User: What chemical problem does this site on the bacterial bleomycin resistance protein pose for a nanobody?

Target: MTETFTAVPILRIFDEATALAFYRDFLGFVIDWRHQTGDQGPVYLQISRNGMRLHLTGHHGDCTPGSTVFVAATGLAAYHADLTAKDYPFNRPGLEPAPWGGMVMEVTDPFANRLRFWEEETQK

Starting binder: DVQLQESGGGLVQAGGSLRLSCAASGSILSFFLLGWWRQAPGKEREFVARINNEGDIELADSVKGRFTISIDSAENTLALQMNRLKPEDTAVYYCFAQDFAEYWGQGTQVTVSS

This is the structural model for those sequences.
């Protein structure tokens, strides 16, 4: 028998509209679901893209801002090109060689959270 | 504790219709996301349709215009209306529900004969 664990990073957000402009409209995540305690409470969302799942929380007790998520990726150059072609007014991510090999694209959200996409070196 | 039970599967001729239902042991409206996935023999389970707690509906391209997903709150069920069925729609159809955890039904067989 084998235990199965799936981790879902939780990132702190402070404004839903600002978060969705970055994650949905810029990065291309879809909103899986949205939960809000009462009509005016903090929001909590699940978003996903290509098998990557994240939670975005407006609850101050869930986590602090400024977290970094390491994302193993394939097709990173194409994704970088897609993002570069968009008219997002802030944060133009570069695609750089990593010191440990492969390529890295780091994007920073409006709340100082970071997604660090890394693609392993292509075959020798 | 959470149990999902599909019904409405069966054998149907191409061009025909079927309506699948999924009953939940608790309130169907308590979930954040509801949906249908399907698996044909020898293939991976694939997305068919979903509806979230904001009322957003998403359908796989292969079923757009033919399938409709809905919630029947009076009957406490999730439904999938499948019209203009094709042999390639033959699969086991699974009800899917999610709150913070994911729940799957046991599946119901849909077979579309040519």
């Amino acid at each position: 028998m084998t235990e199965t664990f799936t981790a879902v990073p939780i990132l702190r957000i402070f404004d839903e509209a600002t978060a969705l402009a970055f994650y949905r409209d810029f990065l291309g995540f879809v909103i899986d679901w949205r939960h809000q305690t009462g009509d005016q409470g903090p929001v909590y969302l699940q978003i996903s893209r290509n098998g990557m799942r994240l939670h975005l929380t407006g609850h101050h007790g869930d986590c602090t801002p400024g977290s970094t998520v390491f994302v193993a990726a394939t097709g990173l150059a194409a994704y970088h090109a897609d993002l570069t072609a968009k008219d997002y007014p802030f944060n133009r991510p570069g695609l750089e060689p990593a010191p440990w090999g492969g390529m890295v694209m780091e994007v920073t959200d409006p709340f100082a959270n970071r997604l660090r996409f890394w693609e392993e070196e292509t075959q020798k | 504790d959470v149990q999902l039970q599909e019904s409405g599967g069966g054998l149907v001729q191409a061009g025909g219709s079927l309506r699948l239902s999924c009953a939940a042991s608790g309130s169907i409206l308590s979930f954040f996301l509801l949906g249908w996935w399907r698996q044909a023999p020898g293939k991976e389970r694939e997305f068919v349709a979903r509806i979230n707690n904001e009322g957003d509906i998403e359908l796989a391209d292969s079923v757009k215009g033919r399938f409709t997903i809905s919630i029947d709150s009076a009957e406490n069920t999730l439904a999938l209306q499948m019209n203009r069925l094709k042999p390639e729609d033959t699969a086991v159809y699974y009800c899917f529900a999610q709150d913070f955890a994911e729940y799957w039904g046991q599946g119901t067989q849909v077979t579309v004969s040519s």

Expert: The site's strands mix aromatic rings, charges and exposed backbone, so a binder must cover greasy surface while satisfying nearby polar groups. Target Trp33, His35 and Tyr44 share it with acidic Asp32 and basic Arg34 and Arg53. All structures and outcomes here are computed predictions, and experiments might disagree. Numbering is sequential along each chain.

User: Which way does arginine in place of binder Glu102 shift affinity?

Expert: Downward; predicted affinity drops. This CDR3 glutamate forms a salt bridge with target Arg53. Arginine plausibly introduces repulsion, and no reliable pose emerges.

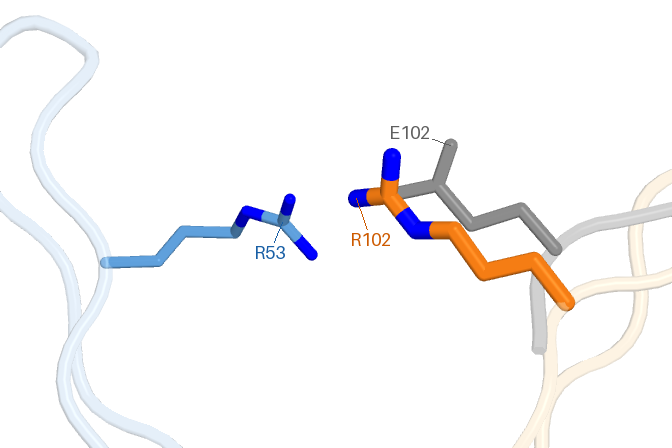
Arginine in place of Glu102 beside target Arg53, with the old side chain gray, the new orange and the target blue. Only one of the repeated predictions is pictured each time, with dashes for its possible hydrogen bonds; the discussion ignores those that don't recur across predictions.

User: How is binding affected by phenylalanine in place of binder Glu54?

Expert: Negatively, by prediction. This CDR2 glutamate rests against target Arg34, which may prefer an acidic neighbour. The candidate's placement is uncertain.

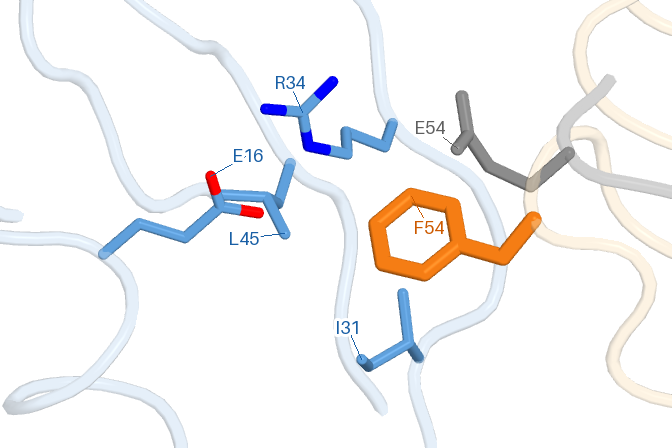
Phenylalanine in place of Glu54, with target Ile31 and Arg34.

User: What is expected from asparagine in place of binder Asp99 plus arginine in place of Glu102?

Expert: Diminished binding is expected. Binder Asp99 only grazes target Trp33. The pose is unresolved, but the charge reversal, already unfavorable alone, could suffice.

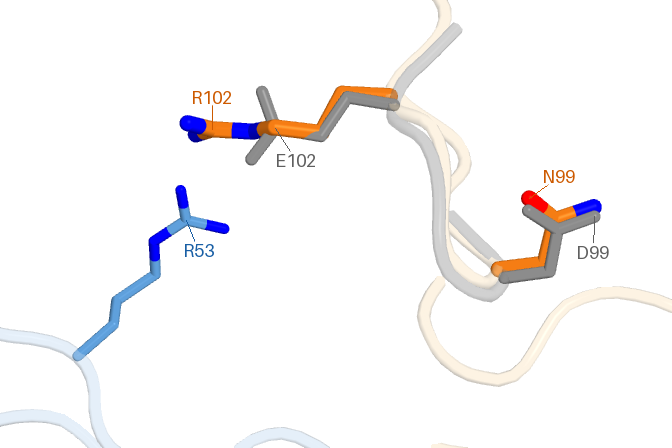
Asparagine in place of Asp99 and arginine in place of Glu102, with target Arg53.

User: Does isoleucine in place of binder Asn52, with arginine in place of Asn53, enhance binding?

Expert: No, it reduces predicted binding. In CDR2, Asn52 brushes target Ile31 and Asp32, while binder Asn53 hydrogen-bonds to target Arg34's backbone. Losing that bond may matter, but no dependable pose confirms it.

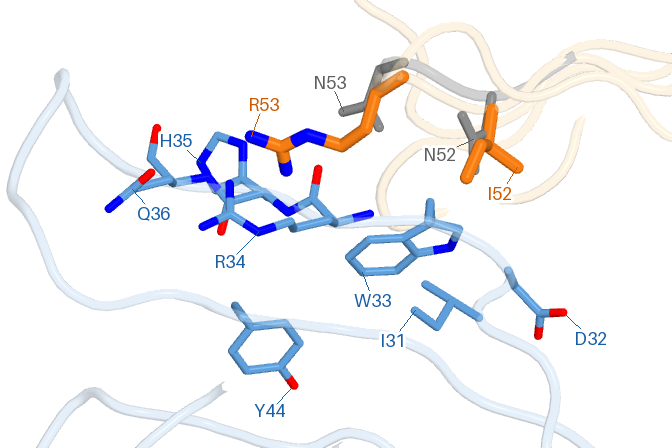
Isoleucine in place of Asn52 and arginine in place of Asn53, overlaid on the template's pose, with target Ile31 and Arg34.

User: Does tyrosine in place of binder Gln98 leave binding intact?

Expert: No, it impairs modelled binding. This CDR3 glutamine hydrogen-bonds to target Trp33 and Gln46. A ring may be too bulky here, though its position is unclear.

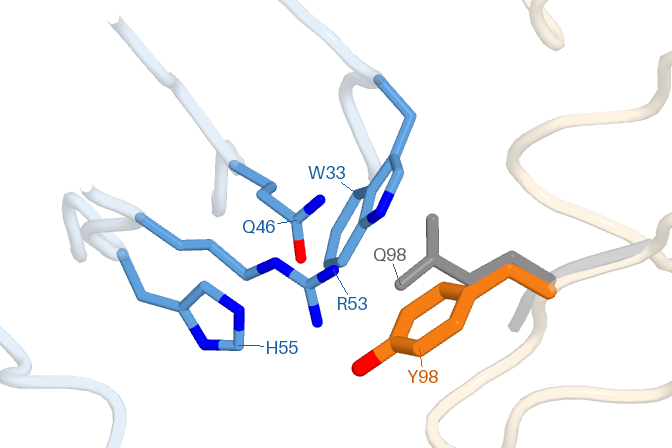
Tyrosine in place of Gln98, overlaid on the template's pose, with target Trp33 and Gln46.

User: Which way does affinity move with leucine in place of binder Phe32 and arginine in place of Gln98?

Expert: Downward, by prediction. CDR1's Phe32 lies against target Trp33 and His35, so this candidate alters both that packing and the glutamine's hydrogen bonding. Its pose is uncertain, and neither edit can be singled out.

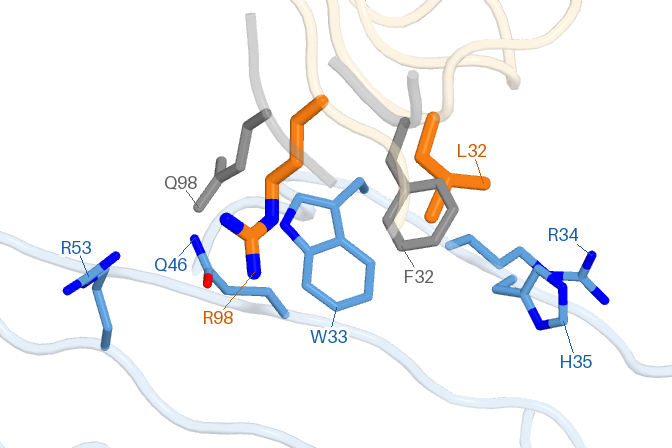
Leucine in place of Phe32 and arginine in place of Gln98, with target Trp33, His35 and Gln46.

User: How is binding affected by phenylalanine in place of binder Asn53 plus tyrosine in place of Glu102?

Expert: Negatively, in the model. The polar partners of target Arg34's backbone and Arg53 both become rings, and no clear pose separates their effects.

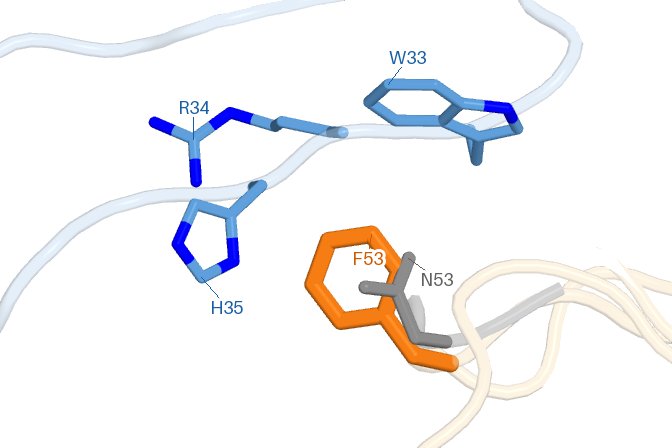
Phenylalanine in place of Asn53, overlaid on the template's pose, with target Trp33 and Arg34.

User: What is the expected outcome of glycine in place of binder Phe32?

Expert: Greatly improved predicted binding, making this the template. Glycine gives up the ring's packing and only skims target Asp32 and Trp33. However, binder Leu33 now meets target Asp32, binder Asn52 hydrogen-bonds to target Ile31's backbone, and binder Asp99 gains a backbone hydrogen bond with target Trp33. Removing bulk seemingly lets the loops settle against the strand, although binder Glu102 loses its salt bridge.

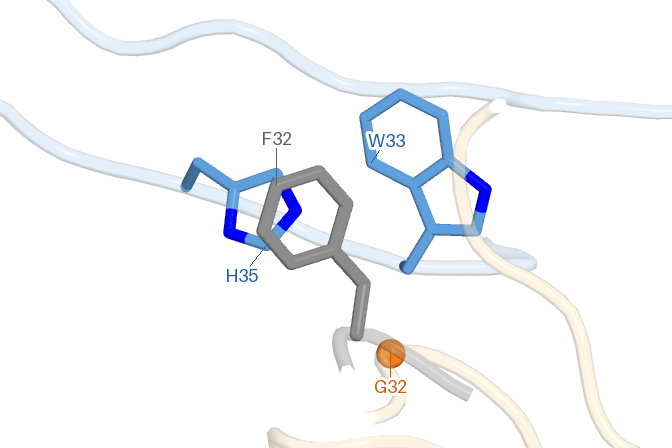
Glycine in place of Phe32, with target Trp33 and His35.

User: Does phenylalanine in place of binder Arg50 enhance binding?

Expert: No, predicted binding falls sharply. This CDR2 arginine touches target Val30, hydrogen-bonds to Ile31's backbone and forms a salt bridge with Asp32. Phenylalanine can make neither polar contact, and no convincing pose appears.

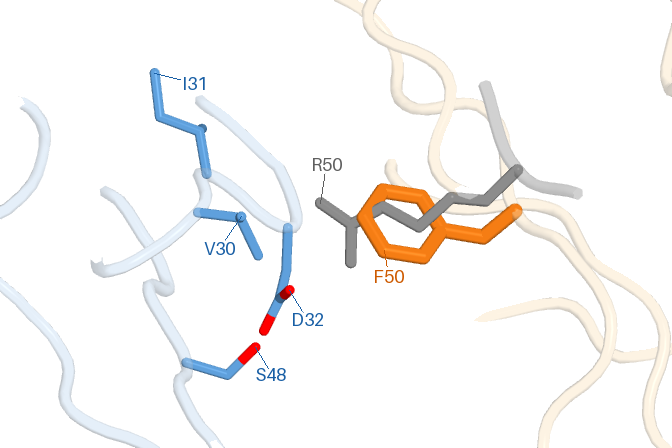
Phenylalanine in place of Arg50, with target Val30, Ile31 and Asp32.

User: Do lysine in place of binder Arg50 and glutamate in place of Asp99 leave binding intact?

Expert: No, they severely impair predicted binding. The template's Asp99 hydrogen-bonds to target His35 as well as Trp33. Both edits preserve charge, suggesting that reach and shape matter, though the pose is unresolved.

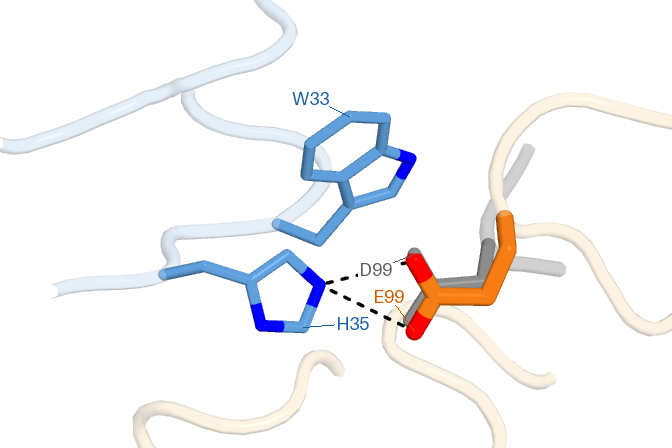
Glutamate in place of Asp99, with target Trp33 and His35.

User: Which way does glutamate in place of binder Asn53 shift affinity?

Expert: Steeply downward, by prediction. Placement is uncertain, but glutamate lacks the amide's hydrogen-bond donor and may forfeit the link to target Arg34's backbone.

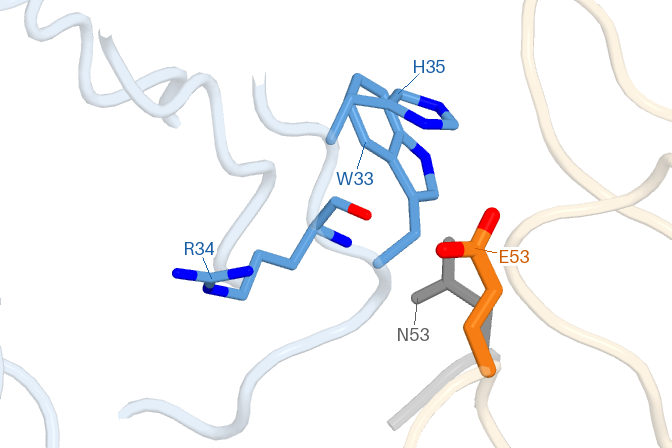
Glutamate in place of Asn53, overlaid on the template's pose, with target Arg34.

User: How is binding affected by asparagine in place of binder Arg50?

Expert: Negatively, in the model. Asparagine seems too short to reach target Val30, Ile31 and Asp32, and holds no lasting contact. Binder Glu102 regains its bridge to target Arg53 without making up the loss.

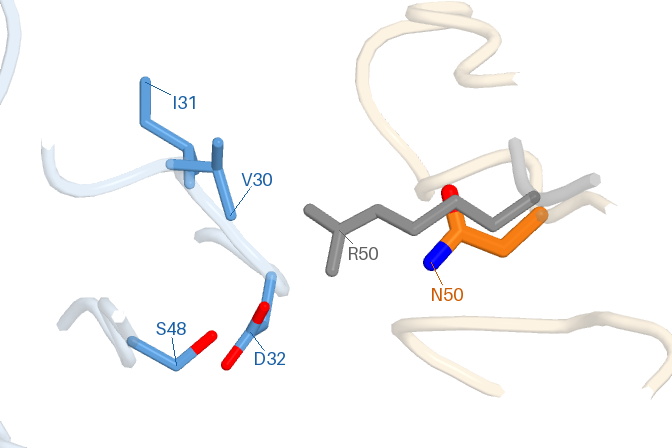
Asparagine in place of Arg50, with target Val30, Ile31 and Asp32.

User: What is expected from lysine in place of binder Asn53 plus glutamate in place of Asp99?

Expert: Much weaker binding is expected. The original residues hydrogen-bond along target Trp33, Arg34 and His35. Longer replacements may fit poorly, but no trustworthy pose shows which matters.

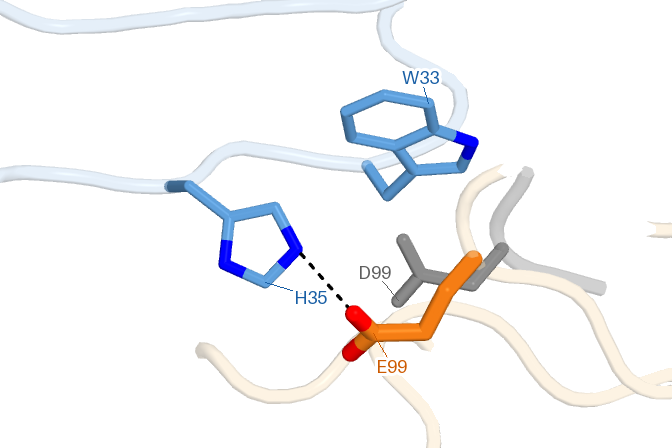
Glutamate in place of Asp99, with target Trp33 and His35.

User: Does aspartate in place of binder Gln98 enhance binding?

Expert: Yes, it enhances predicted binding, and the template now carries Gly32 and Asp98. Aspartate keeps the hydrogen bond to target Gln46, adds one to Trp33 and forms a salt bridge with Arg53, apparently outweighing the like charge of nearby target Asp32. Binder Asn53 gains packing against target Trp33 and binder Glu102 recovers its bridge, while Asp99 loses its backbone hydrogen bond.

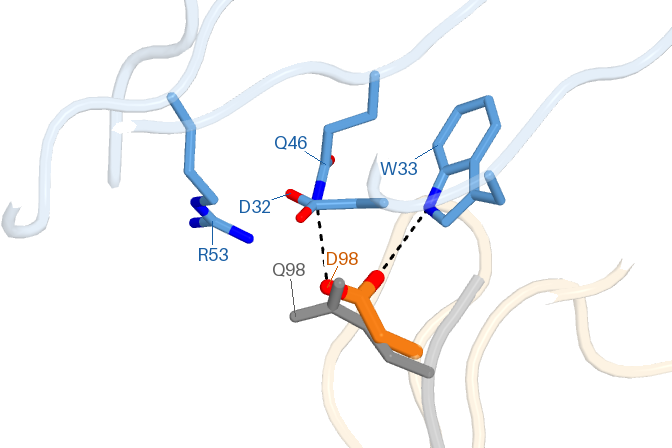
Aspartate in place of Gln98, with target Asp32, Trp33, Gln46 and Arg53.

User: Does phenylalanine in place of binder Asn53 leave binding intact?

Expert: No, it greatly impairs modelled binding. The ring touches target Ile31, Trp33 and Arg34 but loses the backbone hydrogen bond, which packing apparently cannot replace. Despite some new packing elsewhere, binder Asp98 loses its salt bridge, and binder Glu54 and Phe100 leave target Arg34 and His55, respectively.

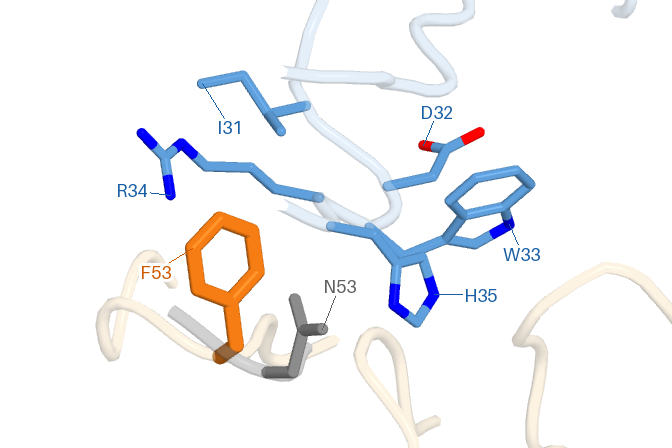
Phenylalanine in place of Asn53, with target Ile31, Trp33 and Arg34.

User: Which way does tryptophan in place of binder Asp99 shift affinity?

Expert: Neither way; predicted affinity is about unchanged, so the template stays. A hydrogen bond to target His35 gives way to ring packing across Trp33 and His35, seemingly an even trade.

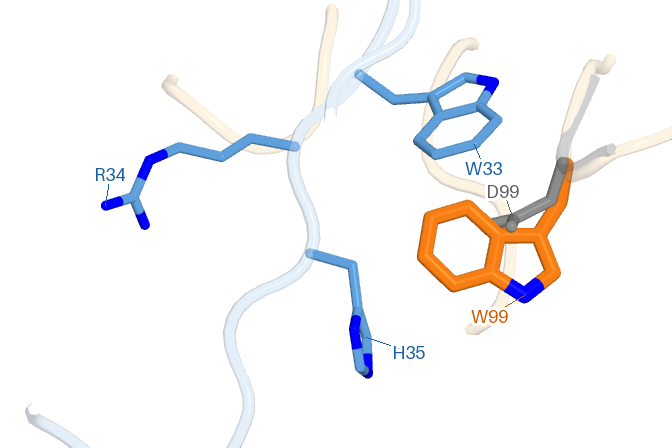
Tryptophan in place of Asp99, with target Trp33 and His35.

User: How is binding affected by tyrosine in place of binder Gly32?

Expert: Very negatively, by prediction. The pose is uncertain, but restoring a ring near target Trp33 probably obstructs the fit that glycine allows.

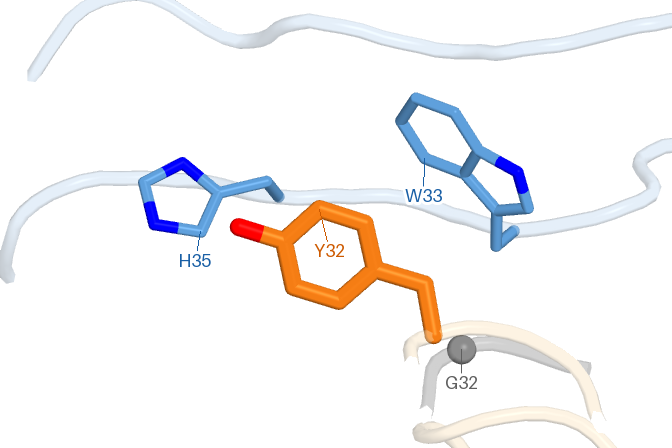
Tyrosine in place of Gly32, with target Trp33 and His35.

User: What is expected from lysine in place of binder Asn52 plus aspartate in place of Glu54?

Expert: Greatly diminished predicted binding. The edits endanger, respectively, the hydrogen bond to target Ile31's backbone and packing against target Arg34. Without a reliable pose, the cause stays open.

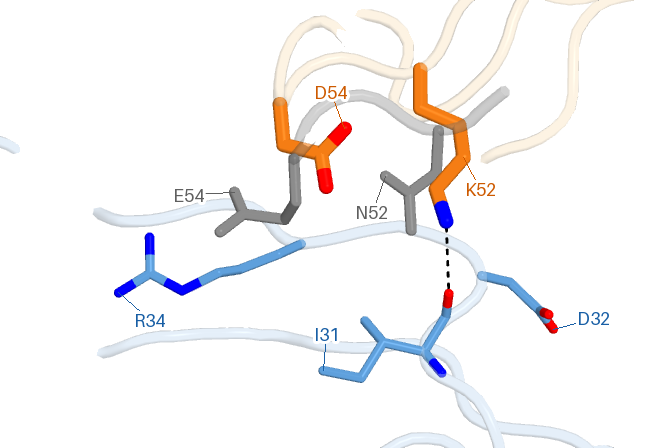
Lysine in place of Asn52 and aspartate in place of Glu54, with target Ile31 and Arg34.

User: Do tryptophan in place of binder Asp99 and glutamine in place of Glu102 leave binding intact?

Expert: Yes, and predicted binding improves, so this becomes the template. Tryptophan again covers target Trp33 and His35, while glutamine trades the salt bridge with target Arg53 for packing. Tryptophan alone is neutral, which points to glutamine, at least in this pairing. The contacts do not explain why that trade helps.

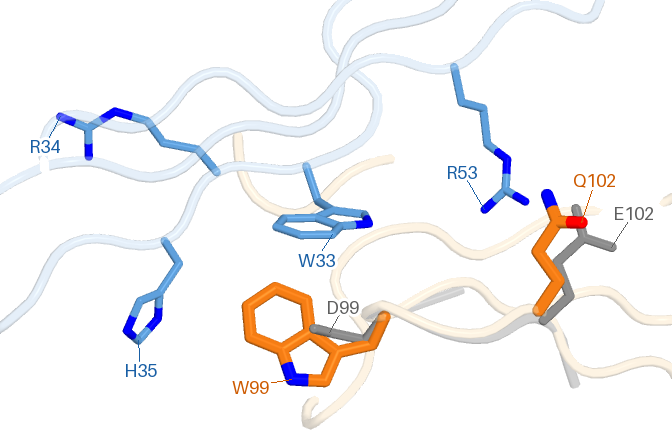
Tryptophan in place of Asp99 and glutamine in place of Glu102, with target Trp33, His35 and Arg53.

User: Which design is best overall?

Expert: The binder carrying Gly32, Asp98, Trp99 and Gln102, which has a confidently modelled interface and is predicted to bind far better than the start.

Final binder: DVQLQESGGGLVQAGGSLRLSCAASGSILSFGLLGWWRQAPGKEREFVARINNEGDIELADSVKGRFTISIDSAENTLALQMNRLKPEDTAVYYCFADWFAQYWGQGTQVTVSS

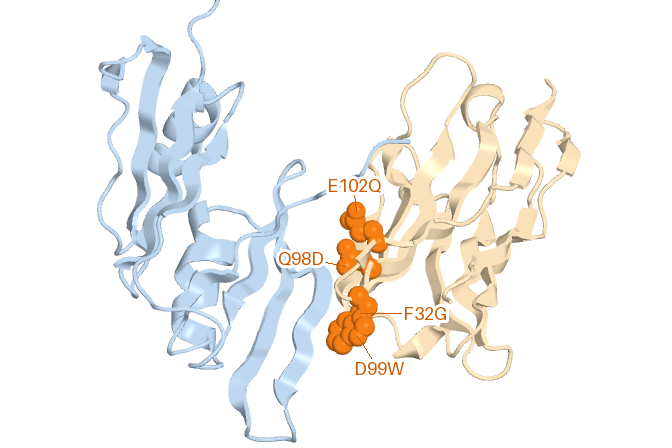
The final complex, with the target pale blue, the binder pale orange and the changed side chains as orange spheres.

User: What does this target want from a binder?

Expert: The predictions favor a close, polar fit along the target strand from Ile31 to His35. On the binder, that means glycine at 32 for apparent clearance, arginine at 50 to pair with target Asp32, and asparagines at 52 and 53 for the target backbone. Binder Leu33 and Glu54 add packing.

In CDR3, they favor a short acid at 98 to hydrogen-bond with target Trp33 and Gln46, and neutral glutamine at 102 together with tryptophan at 99. Binder Phe100, never edited, covers target Trp33, Tyr44 and His55.

They disfavor rings at binder positions 32, 50, 53, 54 and 98, asparagine at 50, glutamate at 53, and arginine at 102, opposite target Arg53.